Student: The target is V-type ATP synthase subunit F from Bacillota: MYKIGVIGDRESVLGFKAIGLDVFPCSRSEDAEKVLHRLAKEGYAIIYITEVLASEMIEDIDRYKEEMIPAVITIPGKEGSTGEGMRSVSKAVERAVGADILFGGENR

The starting binder is an antibody Fv: VH: EVQLVQSGGGLVKPGGSLRLSCAASGITLSDNAMSWVRQAPGKGLEWVSVIYADGSTYYADSVKGRFTISRDNSKNTLYLQMNSLRAEDTAVYYCARTVFDKITNSPLDYWGQGTLVTVSS VL: DIQMTQSPSSLSASVGDRVTITCRASQSIYMGLNWYQQKPGKAPKLLIYAAEYLQSGVPSRFSGSGSETEFTLTISSLHPDDFATYYCQQDDFNDRLTFGQGTKVEIK

Computed backbone of the complex, before any changes:
């Protein structure tokens, strides 16, 4: 099974817990950088980071741009749309964990 | 139940080599971070090395270049290869799991029983 | 490296005493401080993780508090089984774990 993490401010990321993602609330980019690198070492396949934090840690994210795992993906924060952020993450989860999510949605 | 069973210690002369083993059951080493921690006689705990689930390794400055942490996933066994041993390396060596908690932290929650390494002429 | 300084280095106490041990970090750390108990000839045992959470099976007389640079371990009422050496350890996700030098709690 793929491990999938979400890094961001508490308000932006708390809702992803409900769909089974590992949630890592961070308010400072200094903490988010540490969490990012540790999640990569712990074998996370996908790591989502909210845009505000990601904008403050571009160099750290760029370490992974050429890696197949982890895939580091920037998502919109709570200030925008919770539904849009969750939908984007849900699509990526369906790709990463394969057909079970897709088949549950399509294979009815 | 998690168990970490250590072996491979002993007496060795300065400049010699030893390989320590830590056989794990109840956890899968490829999914966990694992550390070596040592304790010289009468002294405190000193972290030595870590291997993460992705296979990346890090070392304390006092052992870098001389010690190598590794694992054999098929045997679920952690190793510490110790080369160019010095008297200062005399210690009880522990293997330990570095827990990764979904929320915040990484304590060392399971420890092996310890293996004595003595480096003496 | 983040240096961890414990105080006191040793103390003498009687059964029933309240004991407090302090650990100071050379830099602010992100909730990664842990406490261990070690008895002679035995491996260390985890007591407290993430500064304040009690490990399963640890008596409730142990508690931890603190954040950033200053952390405490408290034994509310010392038991005969509590005479041991206590270590703090940082886990700030920086790939270099460090321990405090230890605090020996001895019978008065």
């Amino acid at each position: 099974m793929y491990k999938i993490g979400v890094i961001g401010d508490r308000e932006s990321v708390l809702g992803f817990k409900a769909i089974g993602l590992d949630v890592f609330p961070c308010s400072r980019s200094e903490d988010a950088e540490k969490v990012l690198h540790r999640l990569a070492k712990e074998g996370y396949a996908i790591i989502y980071i909210t845009e505000v934090l990601a904008s403050e840690m571009i160099e750290d994210i760029d370490r992974y741009k050429e890696e197949m795992i982890p895939a580091v993906i920037t998502i919109p924060g709570k200030e925008g749309s919770t539904g849009e952020g969750m939908r984007s993450v849900s699509k990526a989860v369906e790709r990463a964990v394969g057909a079970d999510i897709l088949f549950g949605g399509e294979n009815r | 139940e998690v168990q970490l069973v250590q072996s491979g210690g002993g007496l060795v002369k300065p400049g010699g080599s030893l390989r320590l083993s830590c056989a794990a059951s109840g956890i899968t080493l490829s999914d966990n971070a694992m550390s070596w921690v040592r304790q010289a006689p009468g002294k405190g705990l000193e972290w030595v090395s870590v291997i993460y689930a992705d296979g990346s390794t890090y070392y304390a400055d006092s052992v870098k270049g001389r010690f190598t942490i590794s694992r054999d996933n098929s045997k679920n066994t952690l190793y510490l290869q110790m080369n160019s041993l010095r008297a200062e390396d005399t210690a009880v060596y522990y293997c330990a799991r570095t827990v990764f908690d979904k929320i915040t932290n990484s304590p060392l929650d399971y420890w092996g029983q310890g293996t004595l390494v003595t480096v003496s002429s | 490296d983040i240096q961890m300084t414990q105080s006191p280095s040793s103390l003498s106490a009687s059964v029933g005493d309240r004991v407090t041990i302090t650990c100071r970090a050379s830099q602010s750390i992100y909730m990664g401080l842990n406490w261990y108990q070690q008895k002679p000839g035995k491996a260390p045992k985890l007591l407290i993780y993430a500064a304040e959470y009690l490990q399963s099976g640890v008596p409730s007389r142990f508690s931890g508090s603190g954040s950033e640079t200053e952390f405490t371990l408290t034994i509310s009422s010392l038991h005969p089984d509590d005479f041991a050496t206590y270590y703090c350890q940082q886990d700030d996700f920086n790939d270099r774990l460090t321990f405090g030098q230890g605090t020996k709690v001895e019978i008065k």

Where do they meet?

Tutor: Along a target helix presenting Asp31, Lys34, Val35, Arg38, Leu39, Lys41 and Glu42, a strand from Asp22 to Pro25, and nearby loops. Binder residues carry VH or VL, unlabelled ones are the target's, and numbering is sequential along each chain. Every structure and binding outcome here is computed rather than measured. Each variant is compared with its parent, the best design so far.

Student: Is VL Asp95Leu bad news for binding?

Tutor: Yes, predicted binding suffers. The aspartate forms a salt bridge with target Lys41, which leucine cannot do. That loss is the likely cause, though the variant has no reliable pose to inspect.

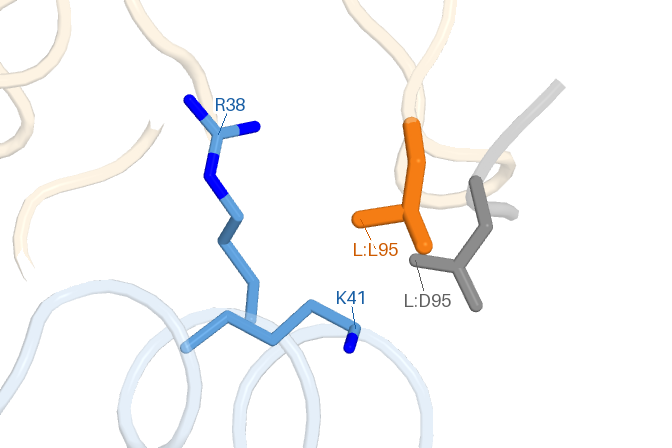
VL Asp95Leu near target Arg38 and Lys41, with the old side chain gray, the new one orange and target residues blue. Only one of the repeated predictions is pictured each time, with dashes for its possible hydrogen bonds; the text follows the consensus of the predictions, so the two can differ.

Student: Good or bad for binding: VH Ser106Glu?

Tutor: Bad, by prediction. The serine hydrogen-bonds to Arg38. Glutamate might seem a natural partner for arginine, but no dependable pose emerges, perhaps because it is too long.

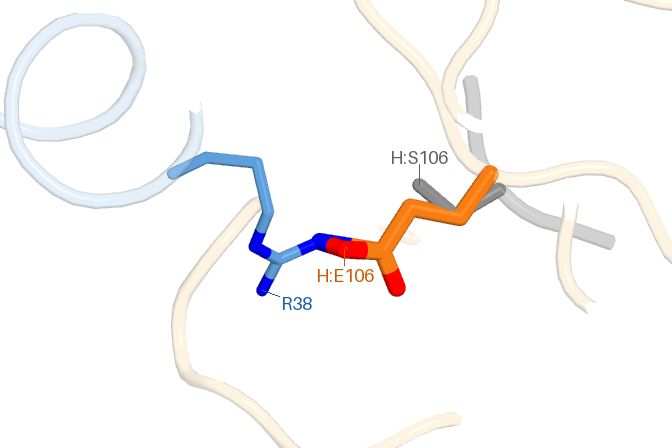
VH Ser106Glu beside target Arg38.

Student: Does VH Tyr52Phe tend to improve or spoil binding?

Tutor: It is predicted to spoil it. The tyrosine rests against Arg38 and Lys41. Phenylalanine keeps the ring, yet the pose becomes uncertain, suggesting that the hydroxyl matters in a way the contacts don't reveal.

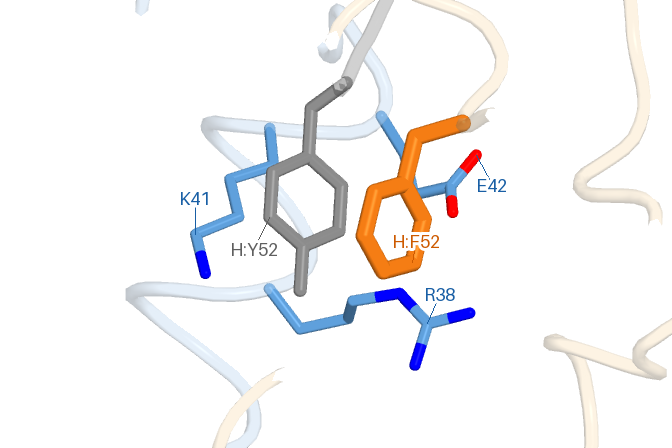
VH Tyr52Phe with target Arg38, Lys41 and Glu42.

Student: Is VH Tyr52Lys bad news?

Tutor: Yes, modelled binding suffers, and the placement is unclear. Lysine removes the ring and probably brings an unwelcome positive charge toward Arg38 and Lys41.

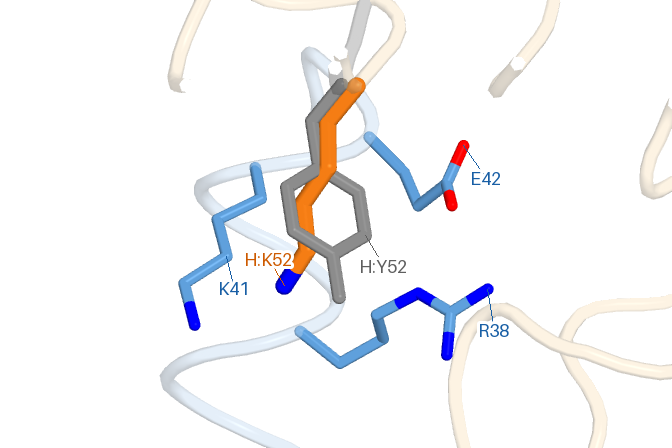
VH Tyr52Lys laid onto the parent's pose, with target Arg38, Lys41 and Glu42.

Student: Good or bad: VH Ala53Gly/VH Phe100Met/VL Phe93Trp?

Tutor: Bad, as computed. In the parent, VH Ala53 touches Glu42, VH Phe100 nestles among Phe24, Arg38, Leu39, Glu42 and Tyr44, and VL Phe93 covers Lys34, Val35 and Arg38. The variant lacks a trustworthy pose, and no single swap can be blamed.

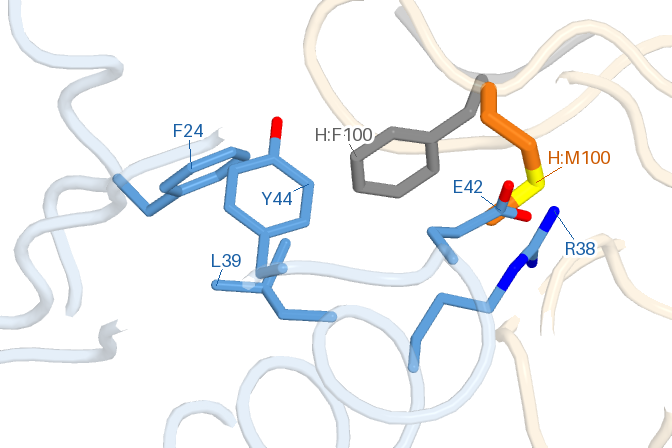
VH Phe100Met laid onto the parent's pose, with target Phe24, Arg38, Leu39, Glu42 and Tyr44.

Student: Does VH Ala53Val improve or spoil binding?

Tutor: It is predicted to improve it, so this becomes the parent. Both residues make a backbone-to-backbone hydrogen bond with Lys41 and lie against Glu42. Valine's extra methyl groups may fill that space better.

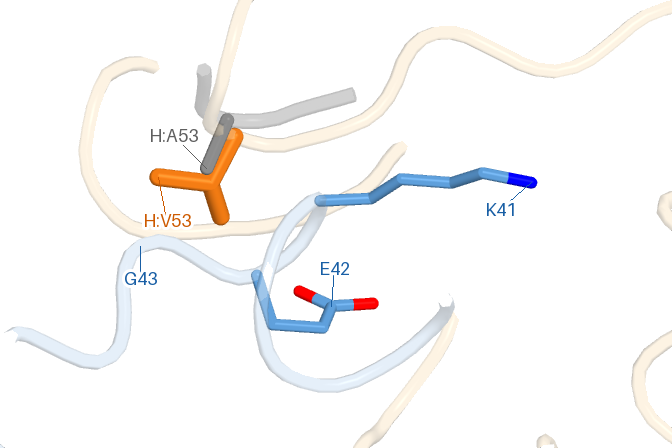
VH Ala53Val with target Lys41, Glu42 and Gly43.

Student: Real talk, is VH Asp54Trp bad news?

Tutor: Yes, predicted binding suffers badly. This CDR-H2 aspartate sits against Lys41, their backbones hydrogen-bonded. Tryptophan leaves no convincing pose, possibly because its bulk prevents that close approach.

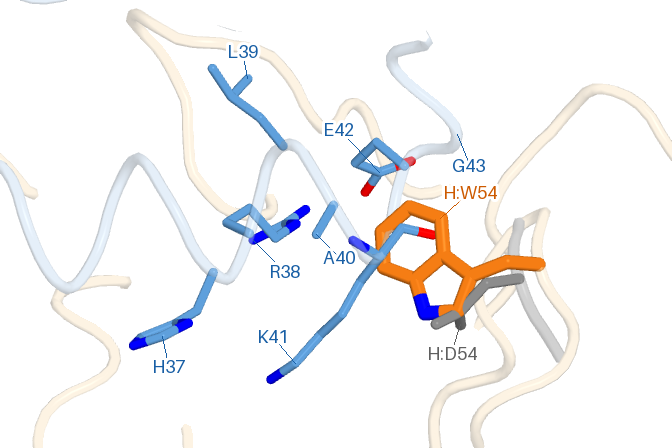
VH Asp54Trp laid onto the parent's pose, with target His37 through Gly43.

Student: Good or bad: VH Val53Arg/VH Tyr58Asp/VL Phe93Ala?

Tutor: Very bad, by prediction. The swaps replace the valine beside Glu42, a tyrosine that touches and hydrogen-bonds to Lys41, and the ring covering Lys34, Val35 and Arg38. The pose is unresolved, and their effects can't be separated.

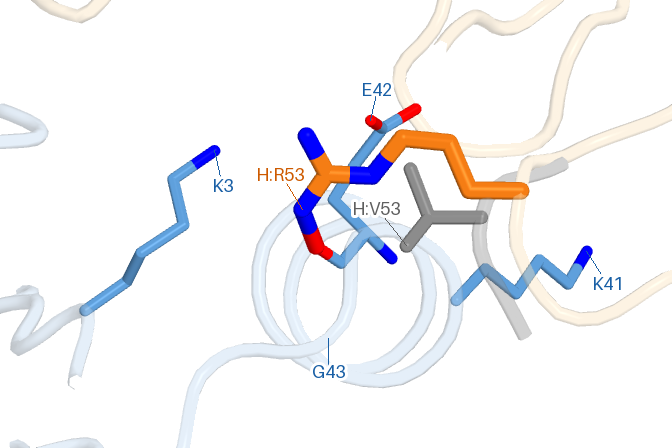
VH Val53Arg with target Lys3, Lys41, Glu42 and Gly43.

Student: Would VH Tyr58Thr improve or spoil binding?

Tutor: It is expected to spoil it. Threonine seems too short to reach Lys41 and makes no lasting target contact. Elsewhere, VL Tyr30 loses its hydrogen bond to the Pro25 backbone and its packing against Cys26 and Asp31.

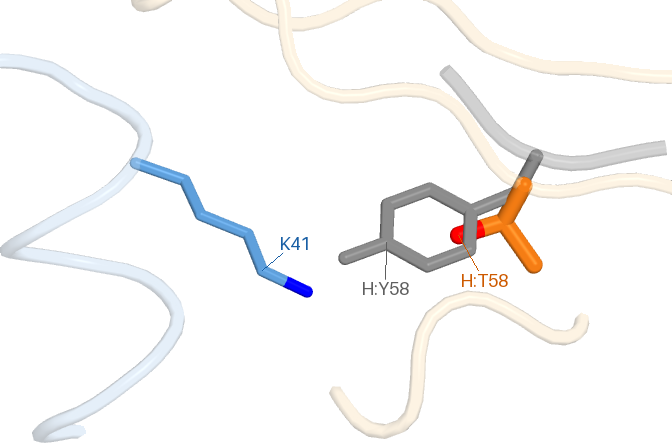
VH Tyr58Thr beside target Lys41.

Student: Is VH Ser106Arg bad news?

Tutor: Yes, computed binding suffers. The hydrogen bond to Arg38 goes, and the new arginine finds no steady partner. Since both charges fare worse here, serine's small size may be what counts.

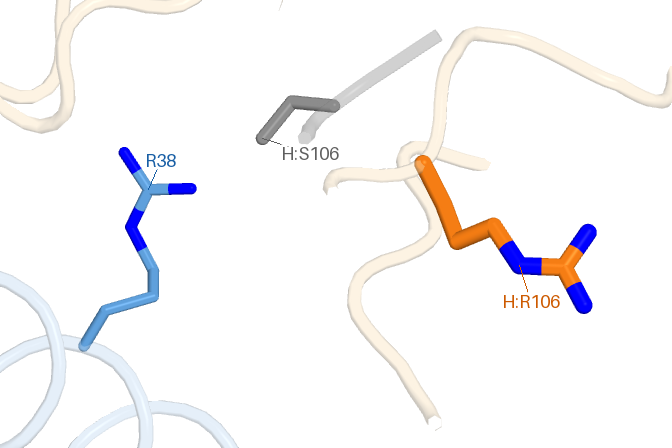
VH Ser106Arg beside target Arg38.

Student: Good or bad: VL Asp92Leu?

Tutor: Very bad, as modelled, with no reliable pose. The aspartate lies against Lys34 and forms a salt bridge with it, so losing the charge is the likely problem.

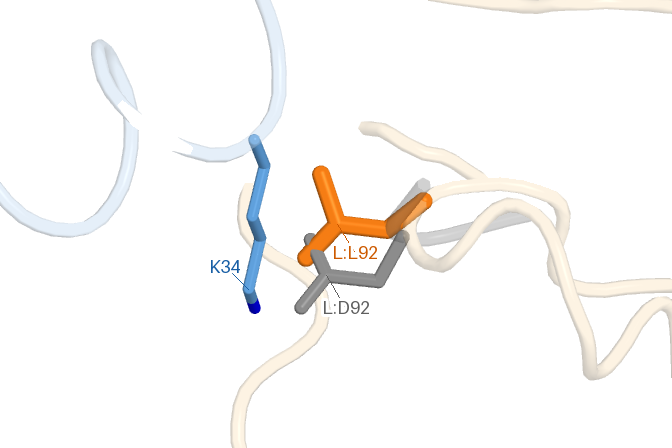
VL Asp92Leu laid onto the parent's pose, with target Lys34.

Student: Does VH Phe100Trp tend to improve or spoil binding?

Tutor: It spoils predicted binding severely. This CDR-H3 phenylalanine fits between Phe24 on the strand and Arg38, Leu39 and Glu42 on the helix. The variant can't be placed with confidence, which suggests that the larger ring doesn't fit.

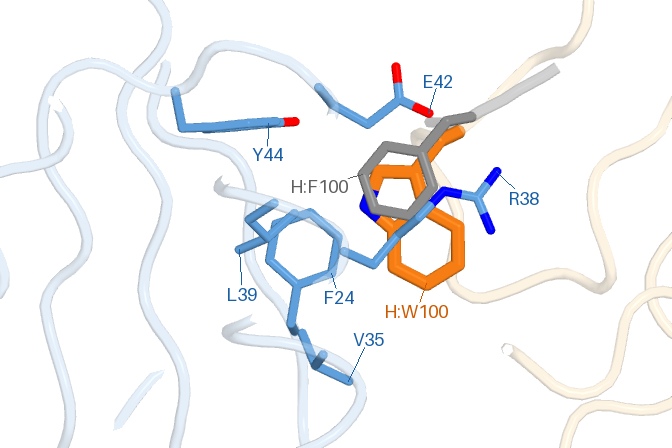
VH Phe100Trp with target Phe24, Val35, Arg38, Leu39, Glu42 and Tyr44.

Student: Is VH Val53Asn bad news?

Tutor: Yes, expected binding drops sharply and the pose is uncertain. Asparagine could in principle keep the backbone bond to Lys41, so its polar side chain may be a poor substitute for valine's packing against Glu42.

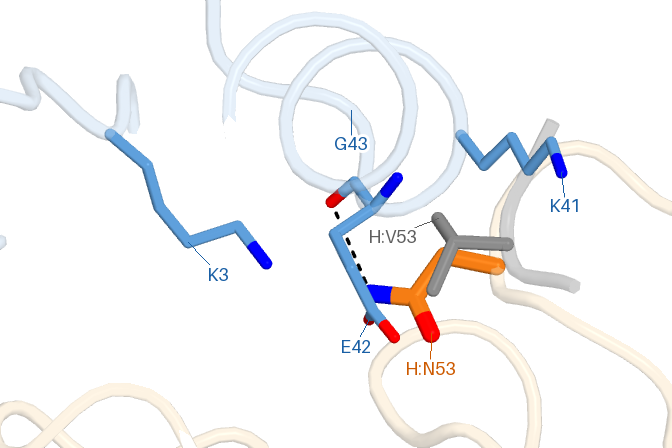
VH Val53Asn with target Lys3, Lys41, Glu42 and Gly43.

Student: Good or bad: VH Lys102Glu?

Tutor: Very good, by prediction, and it becomes the parent. The lysine forms a salt bridge with Asp22, whereas glutamate puts like charges together. However, it also lies against Phe24 and hydrogen-bonds to the Val23 backbone. VH Asn105 gains a hydrogen bond to Arg38, while VL Tyr30 leaves Asp31. The gains may outweigh the repulsion.

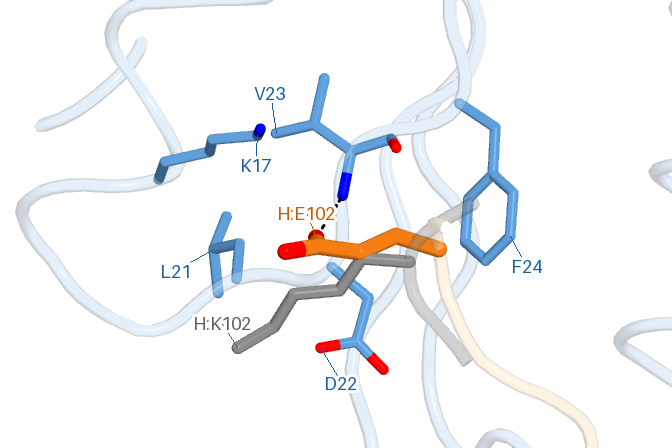
VH Lys102Glu with target Lys17, Leu21, Asp22, Val23 and Phe24.

Student: Does VH Thr104Leu improve or spoil binding?

Tutor: It seems to do neither in the predictions, so the parent stays. Threonine has no steady contact, while leucine reaches Phe24 and Val35. New contacts also link VH Val99 to Arg38, VL Tyr30 to Asp31 and VL Met31 to Lys34. But the VL Asp91 salt bridge to Arg38 disappears, as do hydrogen bonds from VH Tyr58 and VH Asn105, so the changes plausibly cancel.

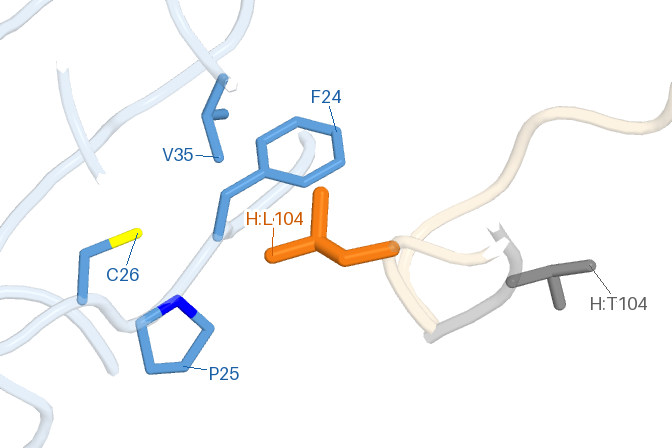
VH Thr104Leu, with the parent laid onto the new pose, near target Phe24, Pro25, Cys26 and Val35.

Student: Is VL Asp91Ala bad news?

Tutor: Yes, predicted binding suffers greatly. Alanine gives up the salt bridge with Arg38 and makes no stable contact. The hydrogen bonds from VH Glu102 to Val23 and VH Asn105 to Arg38 also go, and added packing of VL Asp95 against Lys41 apparently can't compensate.

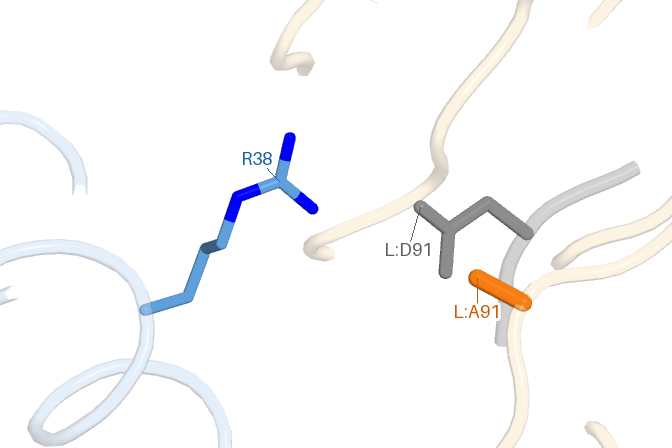
VL Asp91Ala beside target Arg38.

Student: Good or bad: VL Asp95Glu?

Tutor: Very bad, as computed. The salt bridge with Lys41 dwindles to a glancing contact, and VH Asn105 loses its bond to Arg38, although VL Asn94 gains a backbone hydrogen bond to Lys41 and VL Tyr30 touches Asp31. Together with the leucine result, this suggests that both charge and length matter.

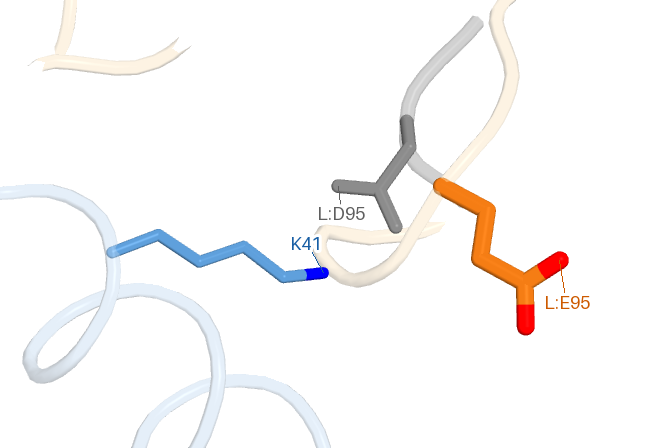
VL Asp95Glu beside target Lys41.

Student: Does VH Thr98Leu/VH Thr104Leu/VL Tyr30Ser improve or spoil binding?

Tutor: It is predicted to improve it, and all three swaps are kept. VH Leu98 only grazes Arg38, like the threonine it replaces. VH Leu104 adds packing against Phe24 and Val35, and VL Ser30 hydrogen-bonds to Asp31, where the parent's tyrosine has no steady contact. VL Met31 now meets Asp31 and Lys34, while VH Tyr58, VH Glu102 and VH Asn105 lose their hydrogen bonds. VH Thr104Leu alone is about neutral, so the gain presumably needs at least one of the other swaps.

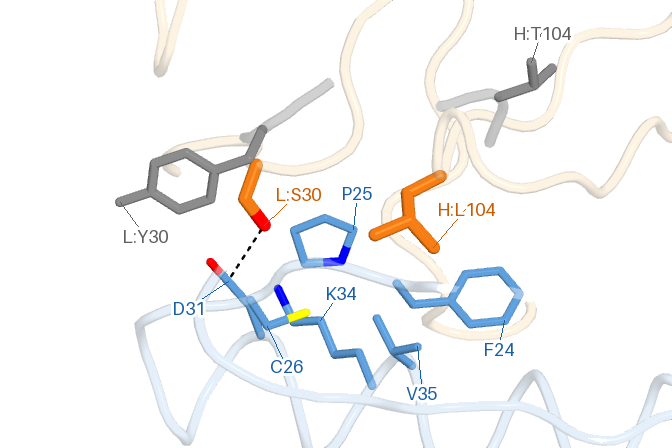
VL Tyr30Ser/VH Thr104Leu, with the parent laid onto the new pose, near target Phe24, Pro25, Cys26, Asp31, Lys34 and Val35.

Student: Which design is best overall?

Tutor: That one, carrying VH Ala53Val/VH Thr98Leu/VH Lys102Glu/VH Thr104Leu/VL Tyr30Ser. Its predicted binding is far better than the starting design's, and its interface is modelled with confidence. Its sequence is: VH: EVQLVQSGGGLVKPGGSLRLSCAASGITLSDNAMSWVRQAPGKGLEWVSVIYVDGSTYYADSVKGRFTISRDNSKNTLYLQMNSLRAEDTAVYYCARLVFDEILNSPLDYWGQGTLVTVSS VL: DIQMTQSPSSLSASVGDRVTITCRASQSISMGLNWYQQKPGKAPKLLIYAAEYLQSGVPSRFSGSGSETEFTLTISSLHPDDFATYYCQQDDFNDRLTFGQGTKVEIK

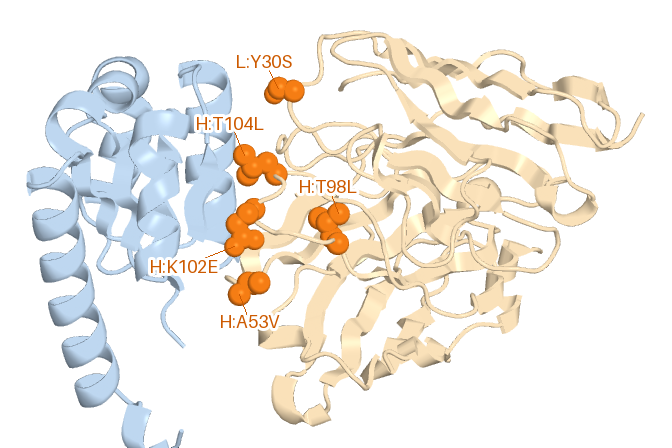
The whole final complex, with the target pale blue, the binder pale orange and side chains that differ from the start as orange spheres.

Student: So what does this target want from a binder?

Tutor: The predictions favor aspartates facing the helix's positive charges: VL Asp92 for Lys34, VL Asp91 for Arg38 and VL Asp95 for Lys41. Around them, they favor keeping the aromatic rings of VH Tyr52, VH Tyr58 and VH Phe100, and probably VL Phe93, which is never changed alone. Compact residues suit the close approaches: VH Val53 and VH Asp54 at the Lys41 backbone, and VH Ser106 at Arg38.

Along the strand, they strongly prefer glutamate to lysine at VH 102, despite nearby Asp22. VH Leu98, VH Leu104 and VL Ser30 are favored as a set.

They argue against removing those VL charges, lengthening VL Asp95, enlarging VH Asp54, VH Phe100 or VH Ser106, putting asparagine at VH 53, shortening VH Tyr58, or dropping even the hydroxyl of VH Tyr52.